The target is a bacterial HPt domain-containing protein.

Target sequence: MTIRECYDAMGGNYADVEGRLRTEERIKKFVLRVLNDSSYELLCKSIEDRNMPEAFRAAHTIKGICQNLSLDRLYESSNNLAELLRNKEDYSADLEPVLEKVKEDYQVTIDCIKQLD

Starting minibinder sequence: MSEEEKDILQRLENLEKQVKELTKKLEKDEEEPVDVALPLWPVIYQLMAAVEDASPSFLKVVGGLIKKIIILIIKLQKLIKKKMKEKKEKKNQ

The two are predicted to dock like this:
Amino acid sequence: MTIRECYDAMGGNYADVEGRLRTEERIKKFVLRVLNDSSYELLCKSIEDRNMPEAFRAAHTIKGICQNLSLDRLYESSNNLAELLRNKEDYSADLEPVLEKVKEDYQVTIDCIKQLD
Amino acid sequence: MSEEEKDILQRLENLEKQVKELTKKLEKDEEEPVDVALPLWPVIYQLMAAVEDASPSFLKVVGGLIKKIIILIIKLQKLIKKKMKEKKEKKNQ
Repeated sequence: MTIRECYDAMGGNYADVEGRLRTEERIKKFVLRVLNDSSYELLCKSIEDRNMPEAFRAAHTIKGICQNLSLDRLYESSNNLAELLRNKEDYSADLEPVLEKVKEDYQVTIDCIKQLD
Repeated sequence: MSEEEKDILQRLENLEKQVKELTKKLEKDEEEPVDVALPLWPVIYQLMAAVEDASPSFLKVVGGLIKKIIILIIKLQKLIKKKMKEKKEKKNQ
């Protein structure tokens, strides 16, 4: 899978990230780093532990990674979750559908990145 | 100036503007410090990319602008830390 095909499958904006990072080689290098980022695992663990401030920080970090790499699909879901969690101290079941969308989008993103040539 | 050199110069000028805009928003409390810290990382990466793409001779030409951008980034990072500390202290009162 080429980096352009990967971006299409992930629902990203390749033209946007190319405008910032300029080369396919540089874009691939930064996209591959997503596979080693721990923010998703921290997000899931934090919600399991009902540590809502930590869950916000993790969701906000995922949002930032997506903003930097123009991963628009995962950006939208992670931003929705981050805003839902902003300044929350307590768990609310209302977060669960929003979290499930993040999990779906994250899994699509990771599966696509793993298929990069 | 070549097209490549014009592109690099434009990228650097855009980065300078972005850092100044982020600084203004934070100084006016128009953005939360955590939300200003986030777009600073793409700015740093774009600065690195512009430096990597420039020839050694062109780096000498734009070296002053690059130094200015680095100084602005450092000042913004210090302001972010200051604003986060102030917000934390207000929460504890």

All structures and binding changes here are computed predictions, not lab measurements.

The first variant puts methionine in place of Arg11, in the binder's first helix, and is predicted to be strongly affinity-reducing. Arg11 lies against target Arg22, close to the like charges of that residue and target Arg26. Methionine should ease the repulsion, yet the binder no longer docks convincingly, so arginine's packing may outweigh its awkward charge.

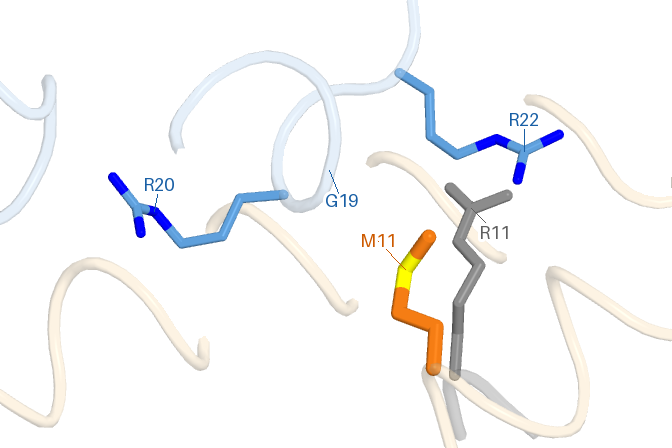
Methionine (orange) in place of Arg11 (gray), with target Gly19, Arg20 and Arg22 in blue. Dashes in these pictures mark polar contacts in a single prediction; some don't hold up in repeat predictions, and the text doesn't count them.

Lysine in place of Arg11, with serine in place of Asp53 in the second helix, is likely a large setback. No reliable complex emerges. Lysine keeps the charge but lacks arginine's flat guanidinium group, while serine cannot reproduce Asp53's salt bridge to target Arg26. Either could be responsible.

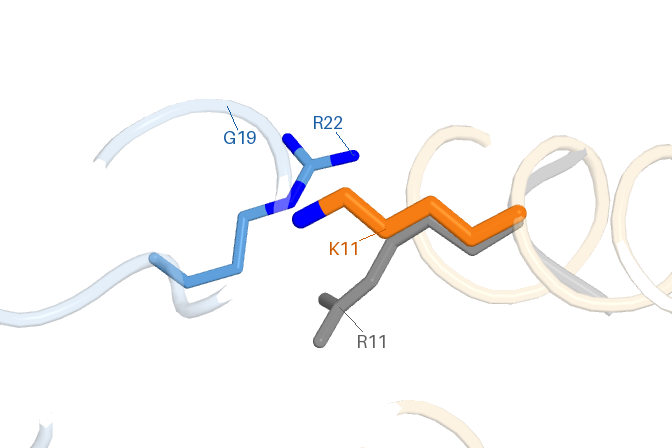
Lysine in place of Arg11, overlaid on the earlier pose near target Gly19 and Arg22.

Tryptophan in place of Gln46 gives a large predicted affinity loss. This second-helix glutamine rests against target Arg20. The binder's placement becomes uncertain, perhaps because a rigid indole cannot fit where a slim polar side chain does.

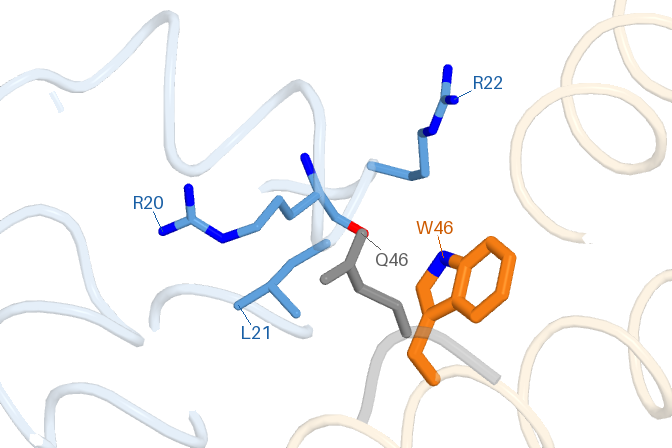
Tryptophan in place of Gln46, overlaid on the earlier pose beside target Arg20, Leu21 and Arg22.

With histidine in place of Glu32, in a binder loop, the prediction is reduced affinity. Glu32 only grazes target Arg86, but the variant has no dependable docking arrangement. Losing a longer-range attraction to that arginine may be the cost.

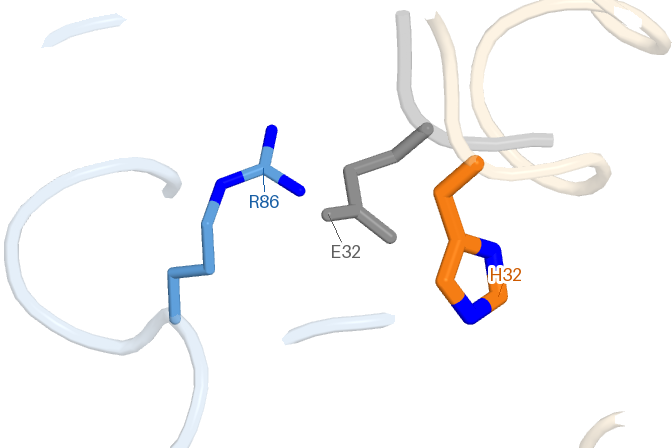
Histidine in place of Glu32, with target Arg86.

Histidine in place of Asp35 is likely a major setback. From the second helix, the aspartate hydrogen-bonds to target His60 and forms a salt bridge with target Arg86. A larger, mostly neutral ring probably cannot do both jobs, and the binder cannot be placed with confidence.

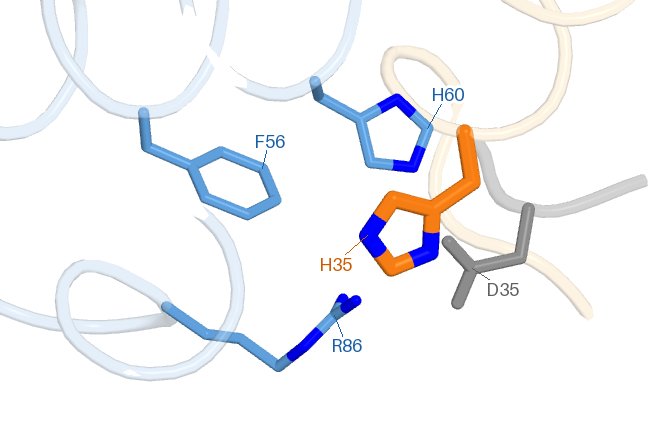
Histidine in place of Asp35, with target Phe56, His60 and Arg86.

Tyrosine in place of Glu52 brings a steep drop in predicted affinity. Glu52, further along the same helix, pairs with target Arg26. Tyrosine has no charge to offer, which plausibly explains why no clear binding mode remains.

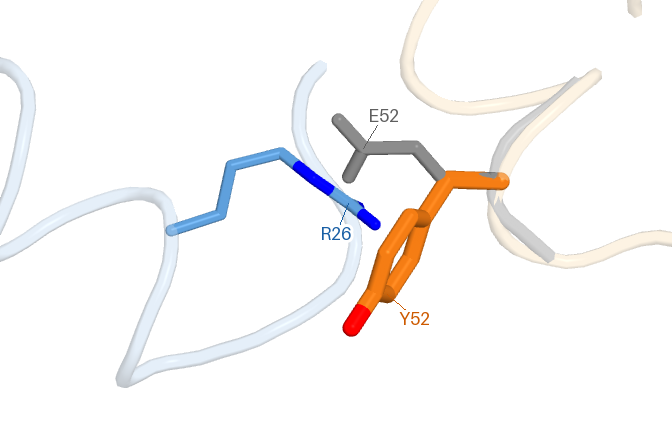
Tyrosine in place of Glu52, overlaid on the earlier pose by target Arg26.

A variant with asparagine in place of Asp7, serine in place of Leu38 and glycine in place of Ala49 is modelled as strongly affinity-reducing. In the running best, Asp7 forms a salt bridge with target Arg22, Leu38 nestles against target His60, Lys63 and Gly64, and Ala49 touches target Arg26. The variant sheds charge and nonpolar surface, and glycine may loosen the helix. Its docking is unresolved, and the blame cannot be divided.

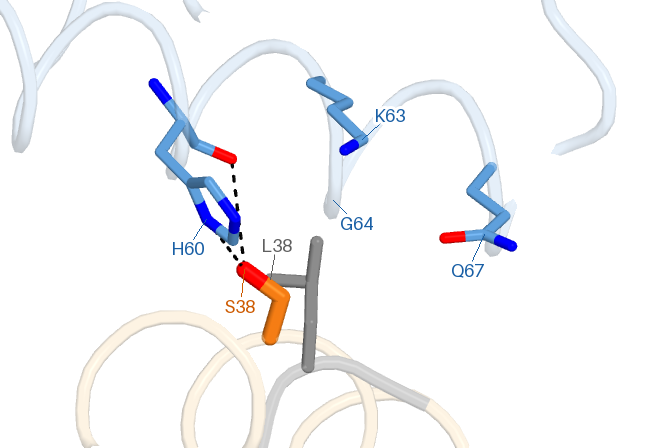
Serine in place of Leu38, with target His60, Lys63, Gly64 and Gln67.

Arginine in place of Lys91, in the third helix, is likely a wash. The lysine's salt bridge to target Glu89 disappears, arginine finds no lasting partner, and binder Leu38 loses touch with target Lys63. Both contacts therefore look dispensable. The replacement is not kept.

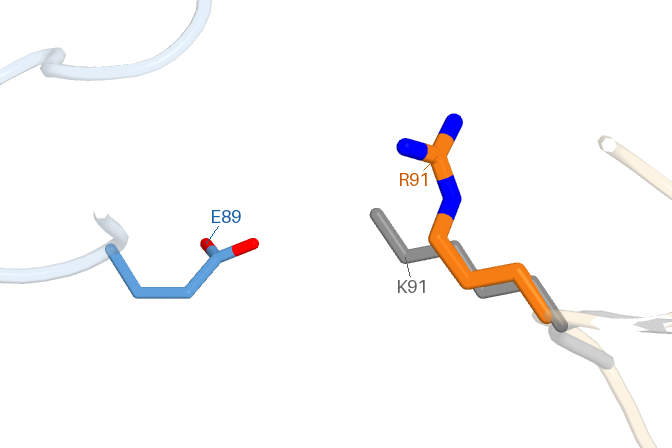
Arginine in place of Lys91, with target Glu89.

Alanine in place of Val34, phenylalanine in place of Tyr45 and proline in place of Asp53 together give a large predicted loss. The original residues meet target His60, Asn68 and Arg26, respectively, and the variant yields no trustworthy complex. Proline is a reasonable suspect, since it removes a salt bridge and disrupts helical hydrogen bonding, but its effect is not isolated.

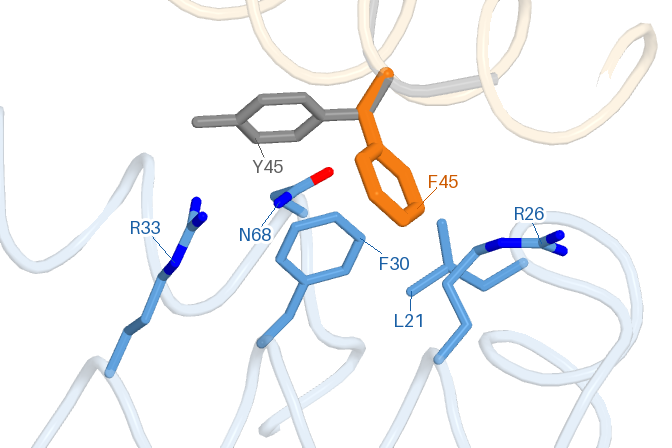
Phenylalanine in place of Tyr45, overlaid on the earlier pose near target Leu21, Phe30 and Asn68.

Isoleucine in place of Val34 plus leucine in place of Glu52 is computed to be strongly affinity-reducing. Isoleucine adds bulk where valine meets target His60, and leucine removes a salt bridge to target Arg26. The new contacts cannot be read reliably. Both variants lacking Glu52 fare badly, suggesting that its charge matters, though isoleucine may contribute here.

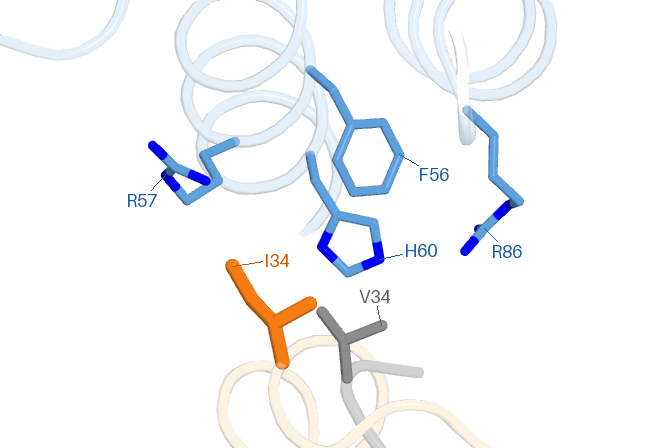
Isoleucine in place of Val34, with target Phe56, Arg57, His60 and Arg86.

Asparagine in place of Asp7, now with lysine in place of Ala49, is likely a severe setback. The binder finds no convincing position. It gives up the acid facing target Arg22 and puts a long, positive side chain where alanine touches target Arg26, and either could hurt on such a basic surface. The starting design remains the running best.

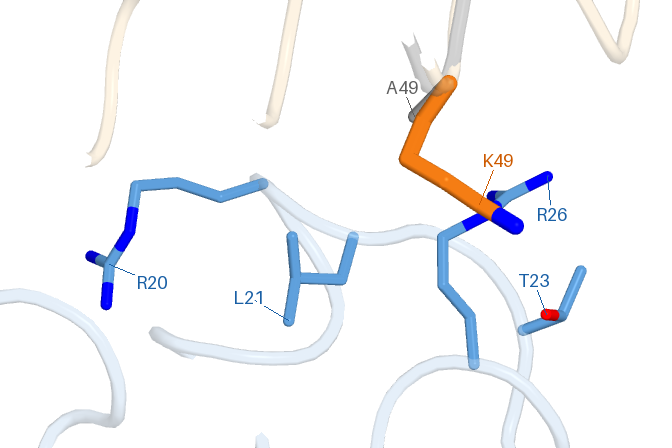
Lysine in place of Ala49, overlaid on the earlier pose near target Arg20, Leu21, Thr23 and Arg26.

Valine in place of Pro42, in the second helix, gives a predicted affinity loss. Both residues sit against target Asn68, so the contacts do not explain the difference.

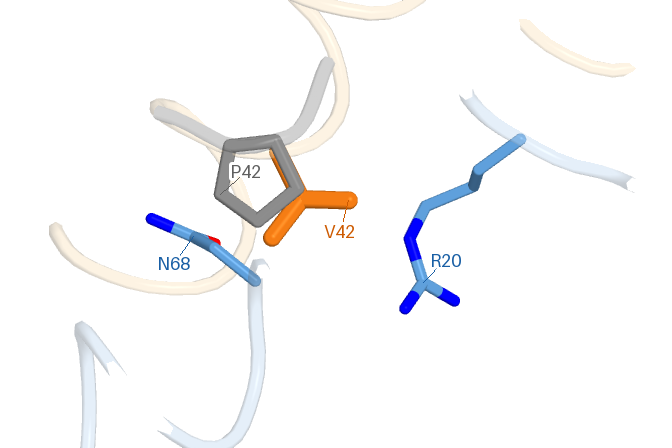
Valine in place of Pro42, with target Arg20 and Asn68.

Alanine in place of Pro39 with leucine in place of Tyr45 is predicted to be strongly affinity-enhancing, and becomes the running best. Where tyrosine leans on target Asn68, leucine reaches target Phe30, a good hydrophobic match. Position 39 has no persistent target contact before or after, though alanine may make the second helix more regular. Either replacement could supply the gain, and both carry forward.

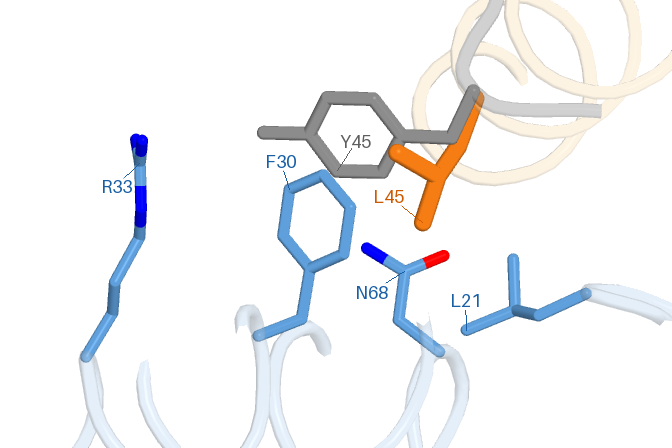
Leucine in place of Tyr45, with target Leu21, Phe30, Arg33 and Asn68.

On that background, aspartate in place of Val34 is likely an improvement, and is kept. It preserves the packing against target His60 and adds a salt bridge to target Arg86. Nearby, binder Glu32 settles against the same arginine, and binder Asp35 gains a salt bridge to target Lys63. These attractions apparently outweigh Asp35's new proximity to the negative charge of target Glu83.

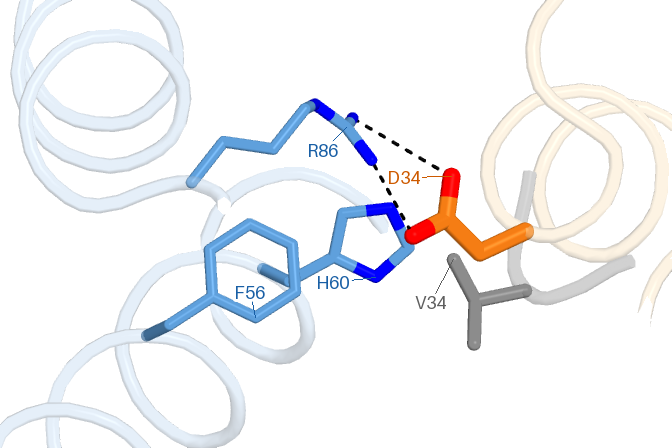
Aspartate in place of Val34, with target Phe56, His60 and Arg86.

Asparagine in place of Trp41, glutamine in place of Pro42 and glutamate in place of Gln46 give a predicted affinity gain, and all join the running best. Position 42, which by now rests against target Arg20, keeps that contact and adds a hydrogen bond to the backbone of target Gln67. Glu46 retains glutamine's packing against target Arg20 and adds a salt bridge to it. Position 41 only brushes target Asn68 either way. The new polar contacts are a plausible cause, but no replacement can be credited alone.

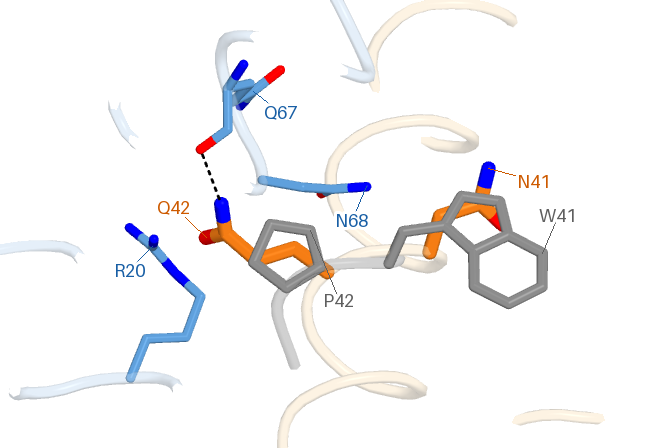
Glutamine in place of Pro42 and asparagine in place of Trp41, with target Arg20, Gln67 and Asn68.

Leucine in place of Val19, in the first helix, is modelled as affinity-neutral and is not kept. Neither side chain consistently reaches the target. The salt bridge from binder Glu46 to target Arg20 drops out at no evident cost, which cautions against giving that bridge too much weight.

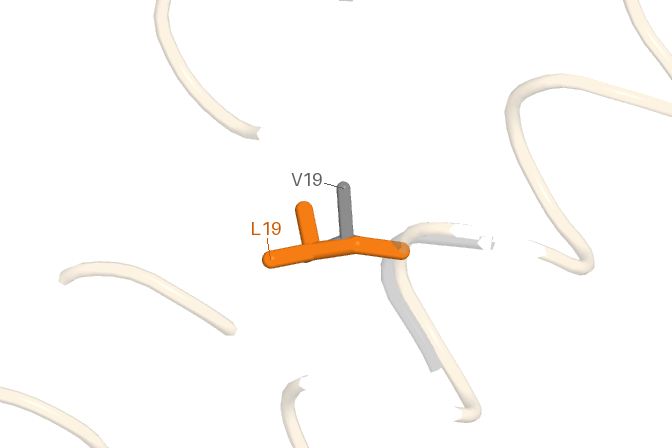
Leucine in place of Val19, with no target residue close enough to draw.

The best design overall therefore carries Asp34, Ala39, Asn41, Gln42, Leu45 and Glu46. Its interface is confidently modelled, and it is predicted to bind far better than the start.

Final sequence: MSEEEKDILQRLENLEKQVKELTKKLEKDEEEPDDVALALNQVILELMAAVEDASPSFLKVVGGLIKKIIILIIKLQKLIKKKMKEKKEKKNQ

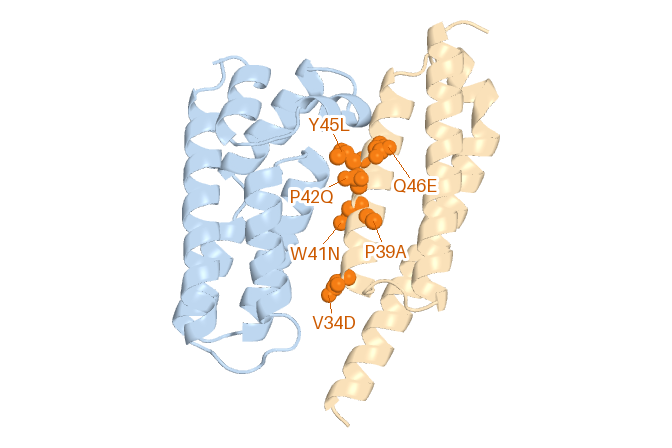
The final complex, with the target pale blue, the binder pale orange and side chains that differ from the start as orange spheres.

For this target, the predictions favor a binder that meets the exposed arginines with acids, mostly from its second helix. Binder Glu32, Asp34 and Asp35 gather around target Arg86, binder Glu52 and Asp53 pair with target Arg26, binder Asp7 with target Arg22, and binder Glu46 with target Arg20. Single replacements support the acids at 32, 34, 35 and 52, while the evidence for the others comes from combinations.

Between those charged patches, the favored design has Leu38 against target His60, Lys63 and Gly64, and Leu45 against target Leu21, Phe30 and Asn68. It also has a hydrogen-bonding glutamine at 42, a small alanine at 49, and arginine at 11 despite the like charges nearby. The predictions argue against neutralizing the acids facing target Arg26 and Arg86, and against methionine at 11, valine at 42 or tryptophan at 46. Serine at 38, glycine or lysine at 49 and proline at 53 also look risky, though each appears only alongside other replacements.